The target is the molybdopterin synthase sulfur carrier subunit from Euwallacea.

Target sequence: MVVKVKLLLFARARELAGKSVDTLILPDALSCHNLLEIIVKQYSLQQIKSNILISVNQDLCHIEDHLSLSEGDEVAIIPPLSGG

Starting nanobody, numbered sequentially along the chain: QVQLQESGGGTVQPGGSLKLSCSAAPEIPISKYILGWFRQAPGQEREFVAGIGPKKARPYYADSVKGRFTISRDNAMNAVYLQMNSVKAEDTAVYYCAALRLILSGGVPELELYWGQGTQVTVSS

In silico complex, binder last:
């Protein structure tokens, strides 16, 4: 089954993708690793892939997590945060 | 005007343990924030160490500290902690806590981000 989620892109991820909000159709069950791969490929985020944090409904997504997504879930792409 | 205040830094021997604390001002109710620890060694860029979300509170770790460090939050005390075990020389750095909230109102998503002042951890024999 697939669900429609809201994708939120911030800072460097927003710059690379060229957009701040999108709607993405995803399987309703997938690993966080697979989610990362889909998003990096679709939004050309290879440059920052190793330093991206992903949150689902404001909870951080561990790479080995198995996700159960629902219609309207919020997926946020949080790029490297640096103070310097 | 201090929003986040780290404490617990100091000198520790390799293989030892140290616990860092970060207290948030009352106007920053950490129950609504993604919390994180970052570190910066001399001549290096600030790097992610550990994070913990507000809802499920599932910790997330950089590979370099996984299995050795534990992040936890205490919403009642408005604080976040980093338990550092089996420390190594490469763990020497200034450690910063951060509080992050996603702002979705107003049409364009924004990040609300606070940084602490930092606390020094030195691993030396």

Every structure and effect described here is a prediction, and none rests on a binding measurement.

## Mutant 1

What happens when the binder takes I52L and G53F in CDR2, plus L102V in CDR3?

Predicted affinity is far lower, and the starting design remains the template. Originally, binder I52 and G53 only graze the target's Q58–L60 loop, while L102 rests on target F10. The mutant cannot be placed reliably, so its contacts offer no explanation, though a phenylalanine may not fit where glycine was.

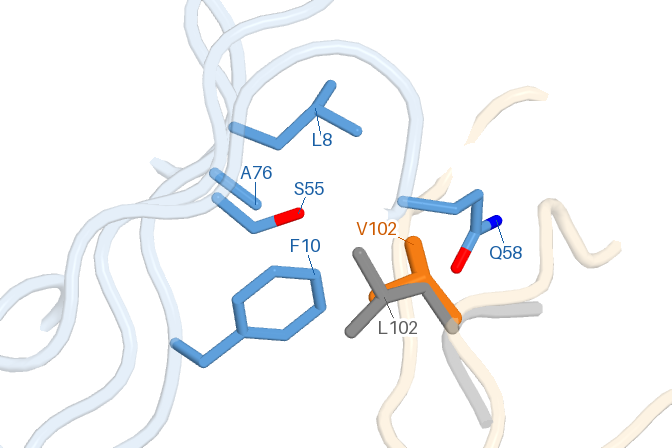
L102V is shown with the old side chain gray, the new one orange, and target L8, F10, S55, Q58 and A76 blue. Each close-up shows one of several predicted models, with close polar atoms joined by dashes; the discussion ignores those that don't recur across predictions.

## Mutant 2

How does the binder fare with K55Y and R58K in CDR2 and L111M in CDR3?

The combination is predicted to improve binding and becomes the template. Binder Y55 keeps the backbone hydrogen bond to target D59 and extends its packing to Q58, although binder P54 eases away from that residue. K58 preserves the salt bridge to target D65, and M111 reaches target L81 as well as F10. Broader packing may explain the gain, but no single mutation can be credited.

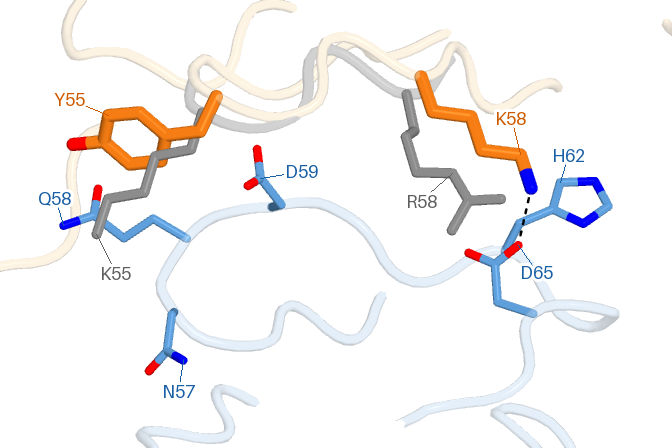
K55Y and R58K appear with target N57, Q58, D59, H62 and D65.

## Mutant 3

What follows from K32F in CDR1 together with K56H and Y60W in CDR2?

These mutations are computed to be unfavorable and are dropped. Binder F32 loses the lysine's faint contact with target Q58, while H56 engages target D59 as before. W60 still lies against target L53 and H62 but trades L60 for C61. The larger ring may fit less well, and a new contact between binder L102 and target I78 does not rescue the set.

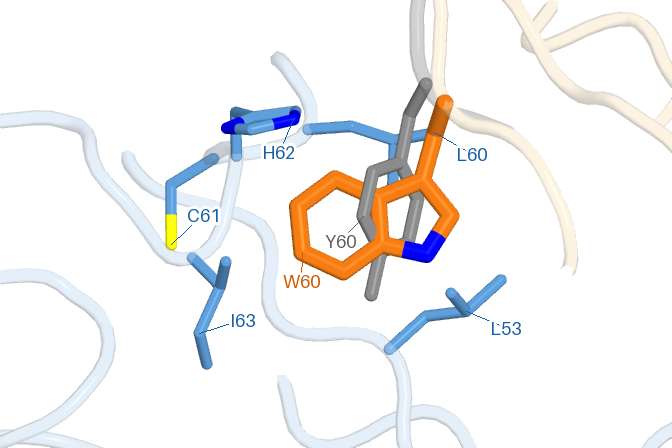
Y60W is drawn beside target L53, L60, C61 and H62.

## Mutant 4

What is the effect of P54R in CDR2 with E110V in CDR3?

Predicted affinity is about the same, so the template stays. Binder P54 only skims target Q58 and D59, whereas R54 hydrogen-bonds to both and packs against Q58. Binder position 110 remains at the fringe of target F10. The added contacts bring no clear gain, and the model does not show why.

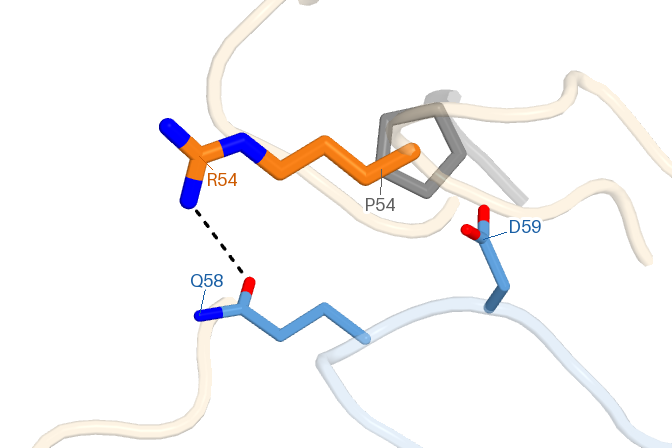
P54R is shown with target Q58 and D59.

## Mutant 5

Does the single CDR3 mutation L104E change predicted binding?

It makes little difference and is not kept. Binder L104 lies against target K6 and L8, and glutamate replaces that packing with a salt bridge to K6. The charge pair plausibly just offsets the lost nonpolar contact.

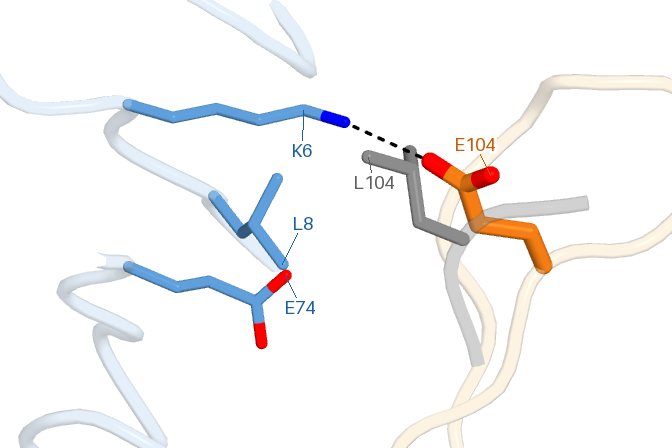
L104E appears alongside target K6, L8 and E74.

## Mutant 6

What does Y60R in CDR2 do on its own?

Predicted affinity is essentially unchanged, and the template keeps tyrosine. Binder Y60 spans target L53, L60 and H62, while R60 retains only L53. Arginine's long aliphatic stem may supply enough of the packing, which suggests that an aromatic ring is not essential here.

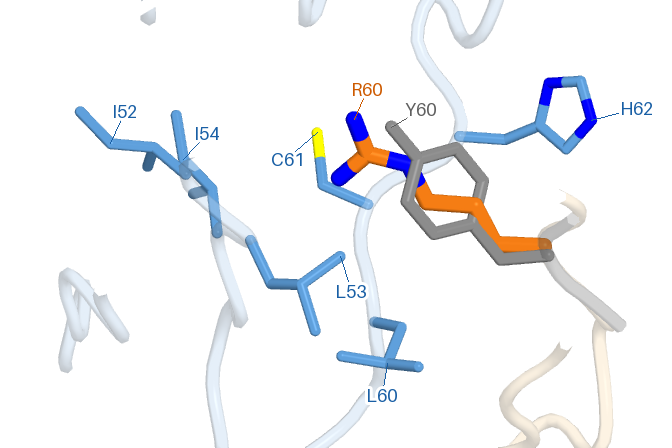
Y60R is pictured among target residues including L53, L60, C61 and H62.

## Mutant 7

How do I34S in CDR1 and P54Y in CDR2 affect the design?

They are predicted to impair binding severely and are discarded. In the template, binder I34 sits against target L60, and P54 lightly brushes target Q58 and D59. No dependable model of the mutant complex emerges. Serine may leave the target leucine uncovered, or tyrosine may crowd the loop, and the two effects cannot be separated.

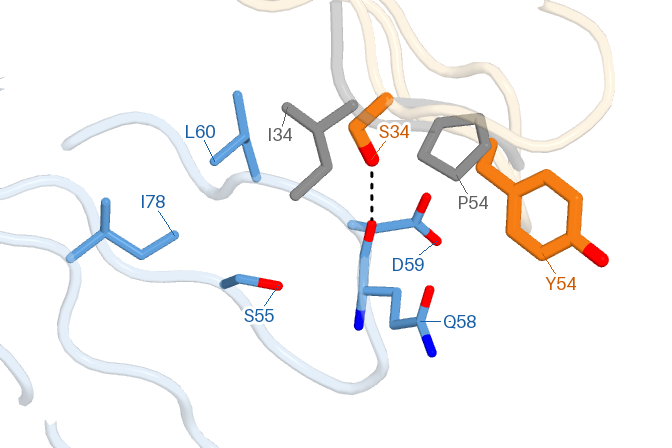
I34S and P54Y are shown with target S55, Q58, D59, L60 and I78.

## Mutant 8

What comes of P109A in CDR3?

Predicted affinity is higher, making this the new template. Alanine gives up the proline's contacts with target S20 and V21 but keeps L8, F10 and the backbone hydrogen bond to R14. Elsewhere, binder L102 gains packing against target I78 and a backbone hydrogen bond to target Q58, which binder P54 now also contacts. Removing the rigid ring may let CDR3 settle more closely.

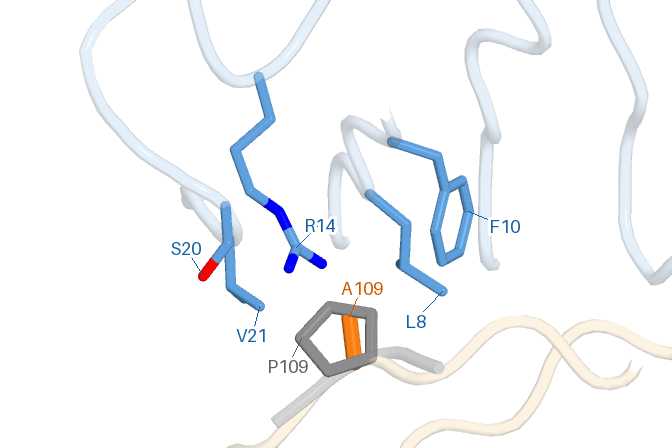
P109A is drawn with target L8, F10, R14, S20 and V21.

## Mutant 9

Is Y60S in CDR2, paired with L113F in CDR3, favorable or unfavorable?

The pair is computed to be unfavorable, and the template stands. Binder S60 touches target L60 but no longer reaches L53 or H62, while F113 meets target L81 as leucine did. Binder K58 and P59 pick up target H62, yet binder L102 loses target Q58 and I78. Serine may be too short for its site, although L113F could share the blame.

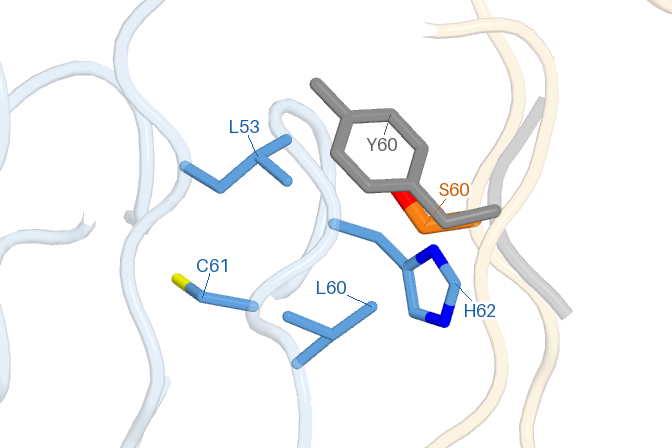
Y60S appears with target L53, L60, C61 and H62.

## Mutant 10

What happens with one mutation in each CDR: I34T, Y55D and A109G?

Predicted affinity is much lower, and none is kept. In the template, binder I34 contacts target Q58 and L60, Y55 covers target Q58 and D59, and A109 meets target L8 and F10. The mutant's placement is too uncertain to interpret. All three mutations remove nonpolar surface, and aspartate could also be repelled by target D59.

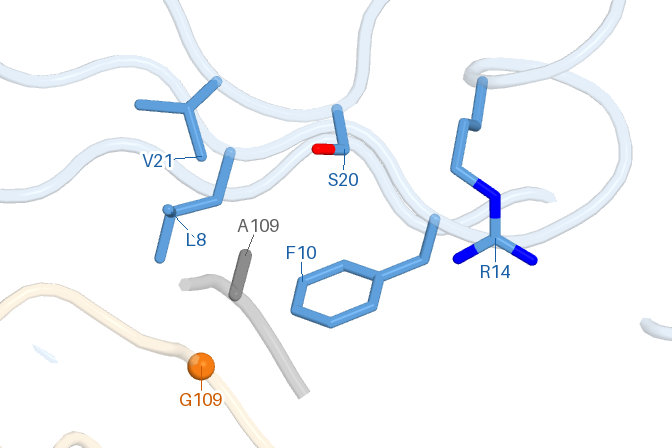
A109G is shown beside target L8, F10, R14, S20 and V21.

## Mutant 11

How does the design respond to Y55H in CDR2 and L104Q in CDR3?

The mutations are predicted to impair binding and are left behind. Binder H55 holds the backbone hydrogen bond to target D59 but loses the tyrosine's packing against Q58 and D59. Q104 stays against target K6 and L8 and adds a hydrogen bond to K6, but releases V21 and E74. Reduced packing at either site could account for the decline.

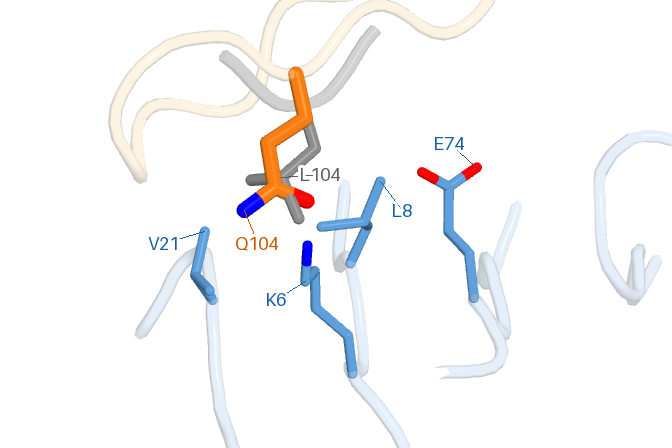
L104Q is pictured with target K6, L8, V21 and E74.

## Mutant 12

What do I34L, K58Y and L102T, spread across the three CDRs, do together?

Predicted affinity stays about level, and the template is retained. Binder L34 keeps target L60 but not Q58, and Y58 forfeits the salt bridge to target D65. T102 keeps target F10, exchanges I78 for A76 and adds a hydrogen bond to Q58. Gains and losses may cancel, or the salt bridge may contribute little.

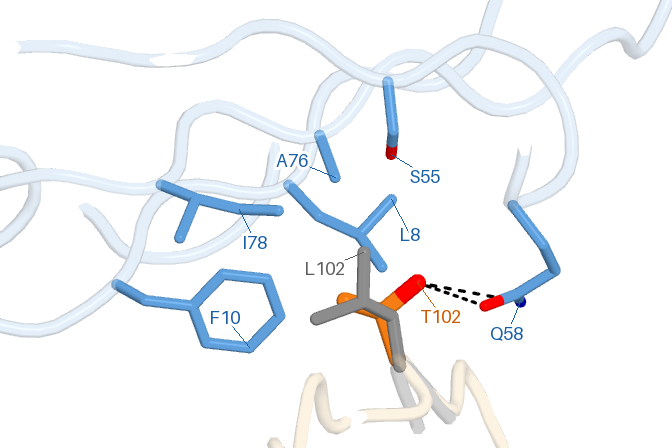
L102T is drawn among target residues including F10, Q58, A76 and I78.

## Mutant 13

What results from A57S and Y60F in CDR2 with L100Q in CDR3?

The set is computed to be strongly unfavorable and is rejected. In the template, binder A57 hardly reaches target D59, Y60 covers target L53, L60 and H62, and L100 leans on target I78. The mutant has no trustworthy bound arrangement. A polar glutamine facing the target isoleucine is a plausible cause, but the other mutations cannot be excluded.

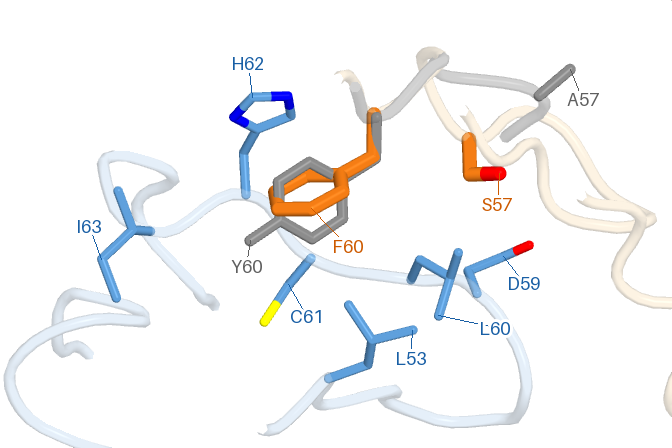
Y60F and A57S appear with target residues including L53, D59, L60 and H62.

## Mutant 14

How does P54A in CDR2 perform alongside E110V in CDR3?

Predicted affinity is higher, and both mutations enter the template. Unlike proline, alanine has a backbone NH, and binder A54 adds a backbone-to-backbone hydrogen bond with target Q58 and a backbone bond to D59. Binder K32 also bonds to target Q58, although A109 loses its bond to target R14. V110, like the glutamate, only grazes target F10.

Mutant 4 forms similar bonds on an earlier template without a gain, so alanine's small size may matter too.

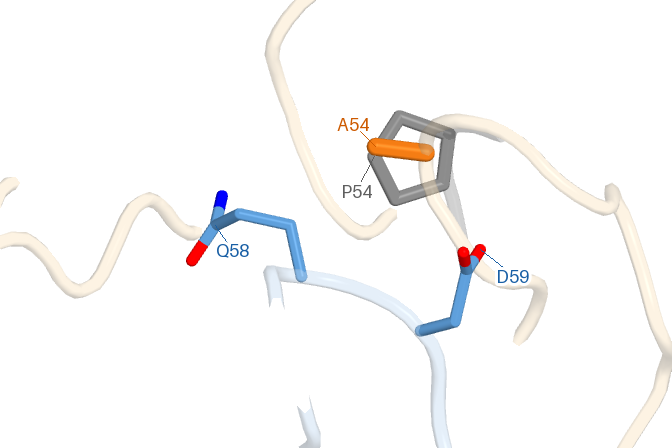
P54A is shown next to target Q58 and D59.

## Mutant 15

What is the outcome of Y60E in CDR2 with L104M and G107K in CDR3?

This mutant has lower predicted affinity and is set aside. Binder E60 contacts and hydrogen-bonds to target H62 but abandons L53 and C61. M104 keeps the leucine's partners, and K107 remains peripheral, near target S20 and V21. Uncovering target L53, as in mutant 9, may be the main cost, though binder K32 also loses its bond to target Q58.

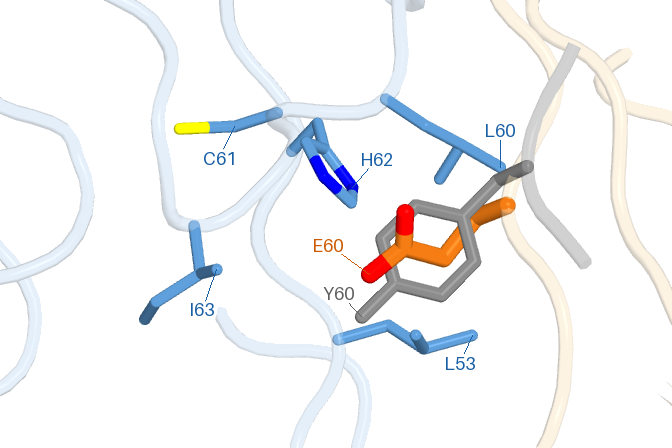
Y60E is pictured beside target L53, L60, C61 and H62.

## Mutant 16

What does A109W alone do in CDR3?

It is predicted to impair binding greatly, so alanine stays. Tryptophan retains target L8 and F10 and additionally reaches K6 and E74. However, binder K32 loses its bond to target Q58, Y60 leaves target C61, and L102 leaves target A76. The bulky ring probably shifts the binder, so that more local contact comes with a poorer overall fit.

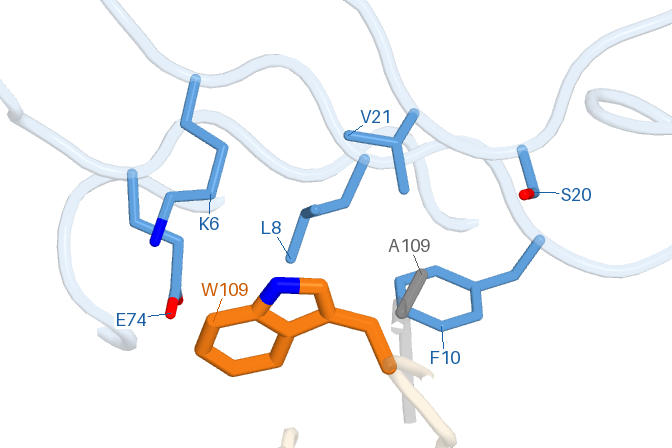
A109W is drawn with target K6, L8, F10, S20, V21 and E74.

## Mutant 17

Where do K56V and P59G in CDR2, with I103R in CDR3, take the design?

They are computed to be favorable and are carried forward. Binder V56 keeps the packing and backbone hydrogen bond to target D59, and G59 keeps the backbone bond to target H62. R103, like isoleucine, only skims target L8 and E74. These unchanged contacts do not explain the gain.

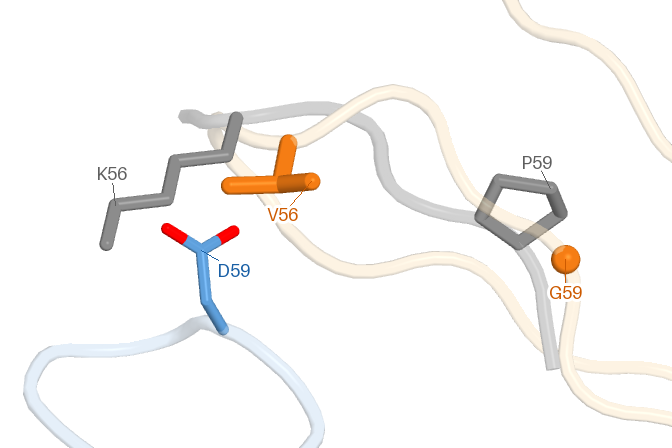
K56V and P59G are shown with target D59.

## What the predictions favor

Mutant 17 is the best design overall, carrying P54A, K55Y, K56V, R58K, P59G, I103R, P109A, E110V and L111M. Its predicted affinity is far higher than the starting design's, and its interface is modelled with moderate confidence.

Final sequence: QVQLQESGGGTVQPGGSLKLSCSAAPEIPISKYILGWFRQAPGQEREFVAGIGAYVAKGYYADSVKGRFTISRDNAMNAVYLQMNSVKAEDTAVYYCAALRLRLSGGVAVMELYWGQGTQVTVSS

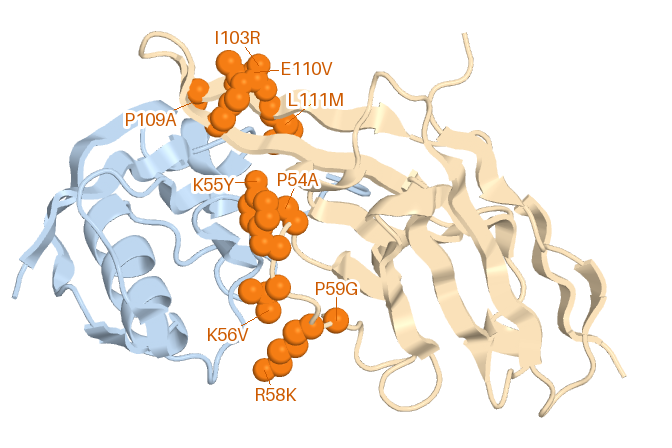
The whole final complex shows the target in pale blue and the binder in pale orange, with side chains that differ from the start as orange spheres.

The predictions favor nonpolar cover for target L8, F10, I78 and L81. Binder L100, L102, L104, A109 and M111 serve the first three, while F38, L113 and W115 gather around target L81. The clearest lesson is at binder position 109, where single mutations favor a small alanine over both proline and tryptophan. Polar replacements can break even when they find a partner, as binder E104 does with target K6, but bring no clear gain.

Along the target's Q58–H62 loop, the predictions favor backbone hydrogen bonds from CDR2. Evidence mostly from combined mutations points to a small residue at binder position 54, tyrosine at 55, an aliphatic residue at 34, and tyrosine or arginine at 60 to reach target L53. Binder K58 pairs with target D65, though that bridge appears replaceable.

The changes to avoid are bulk at binder position 109 and, less certainly, glycine there, bulk at 53, polar residues at 34 or 100, an acid at 55, and serine or glutamate at 60.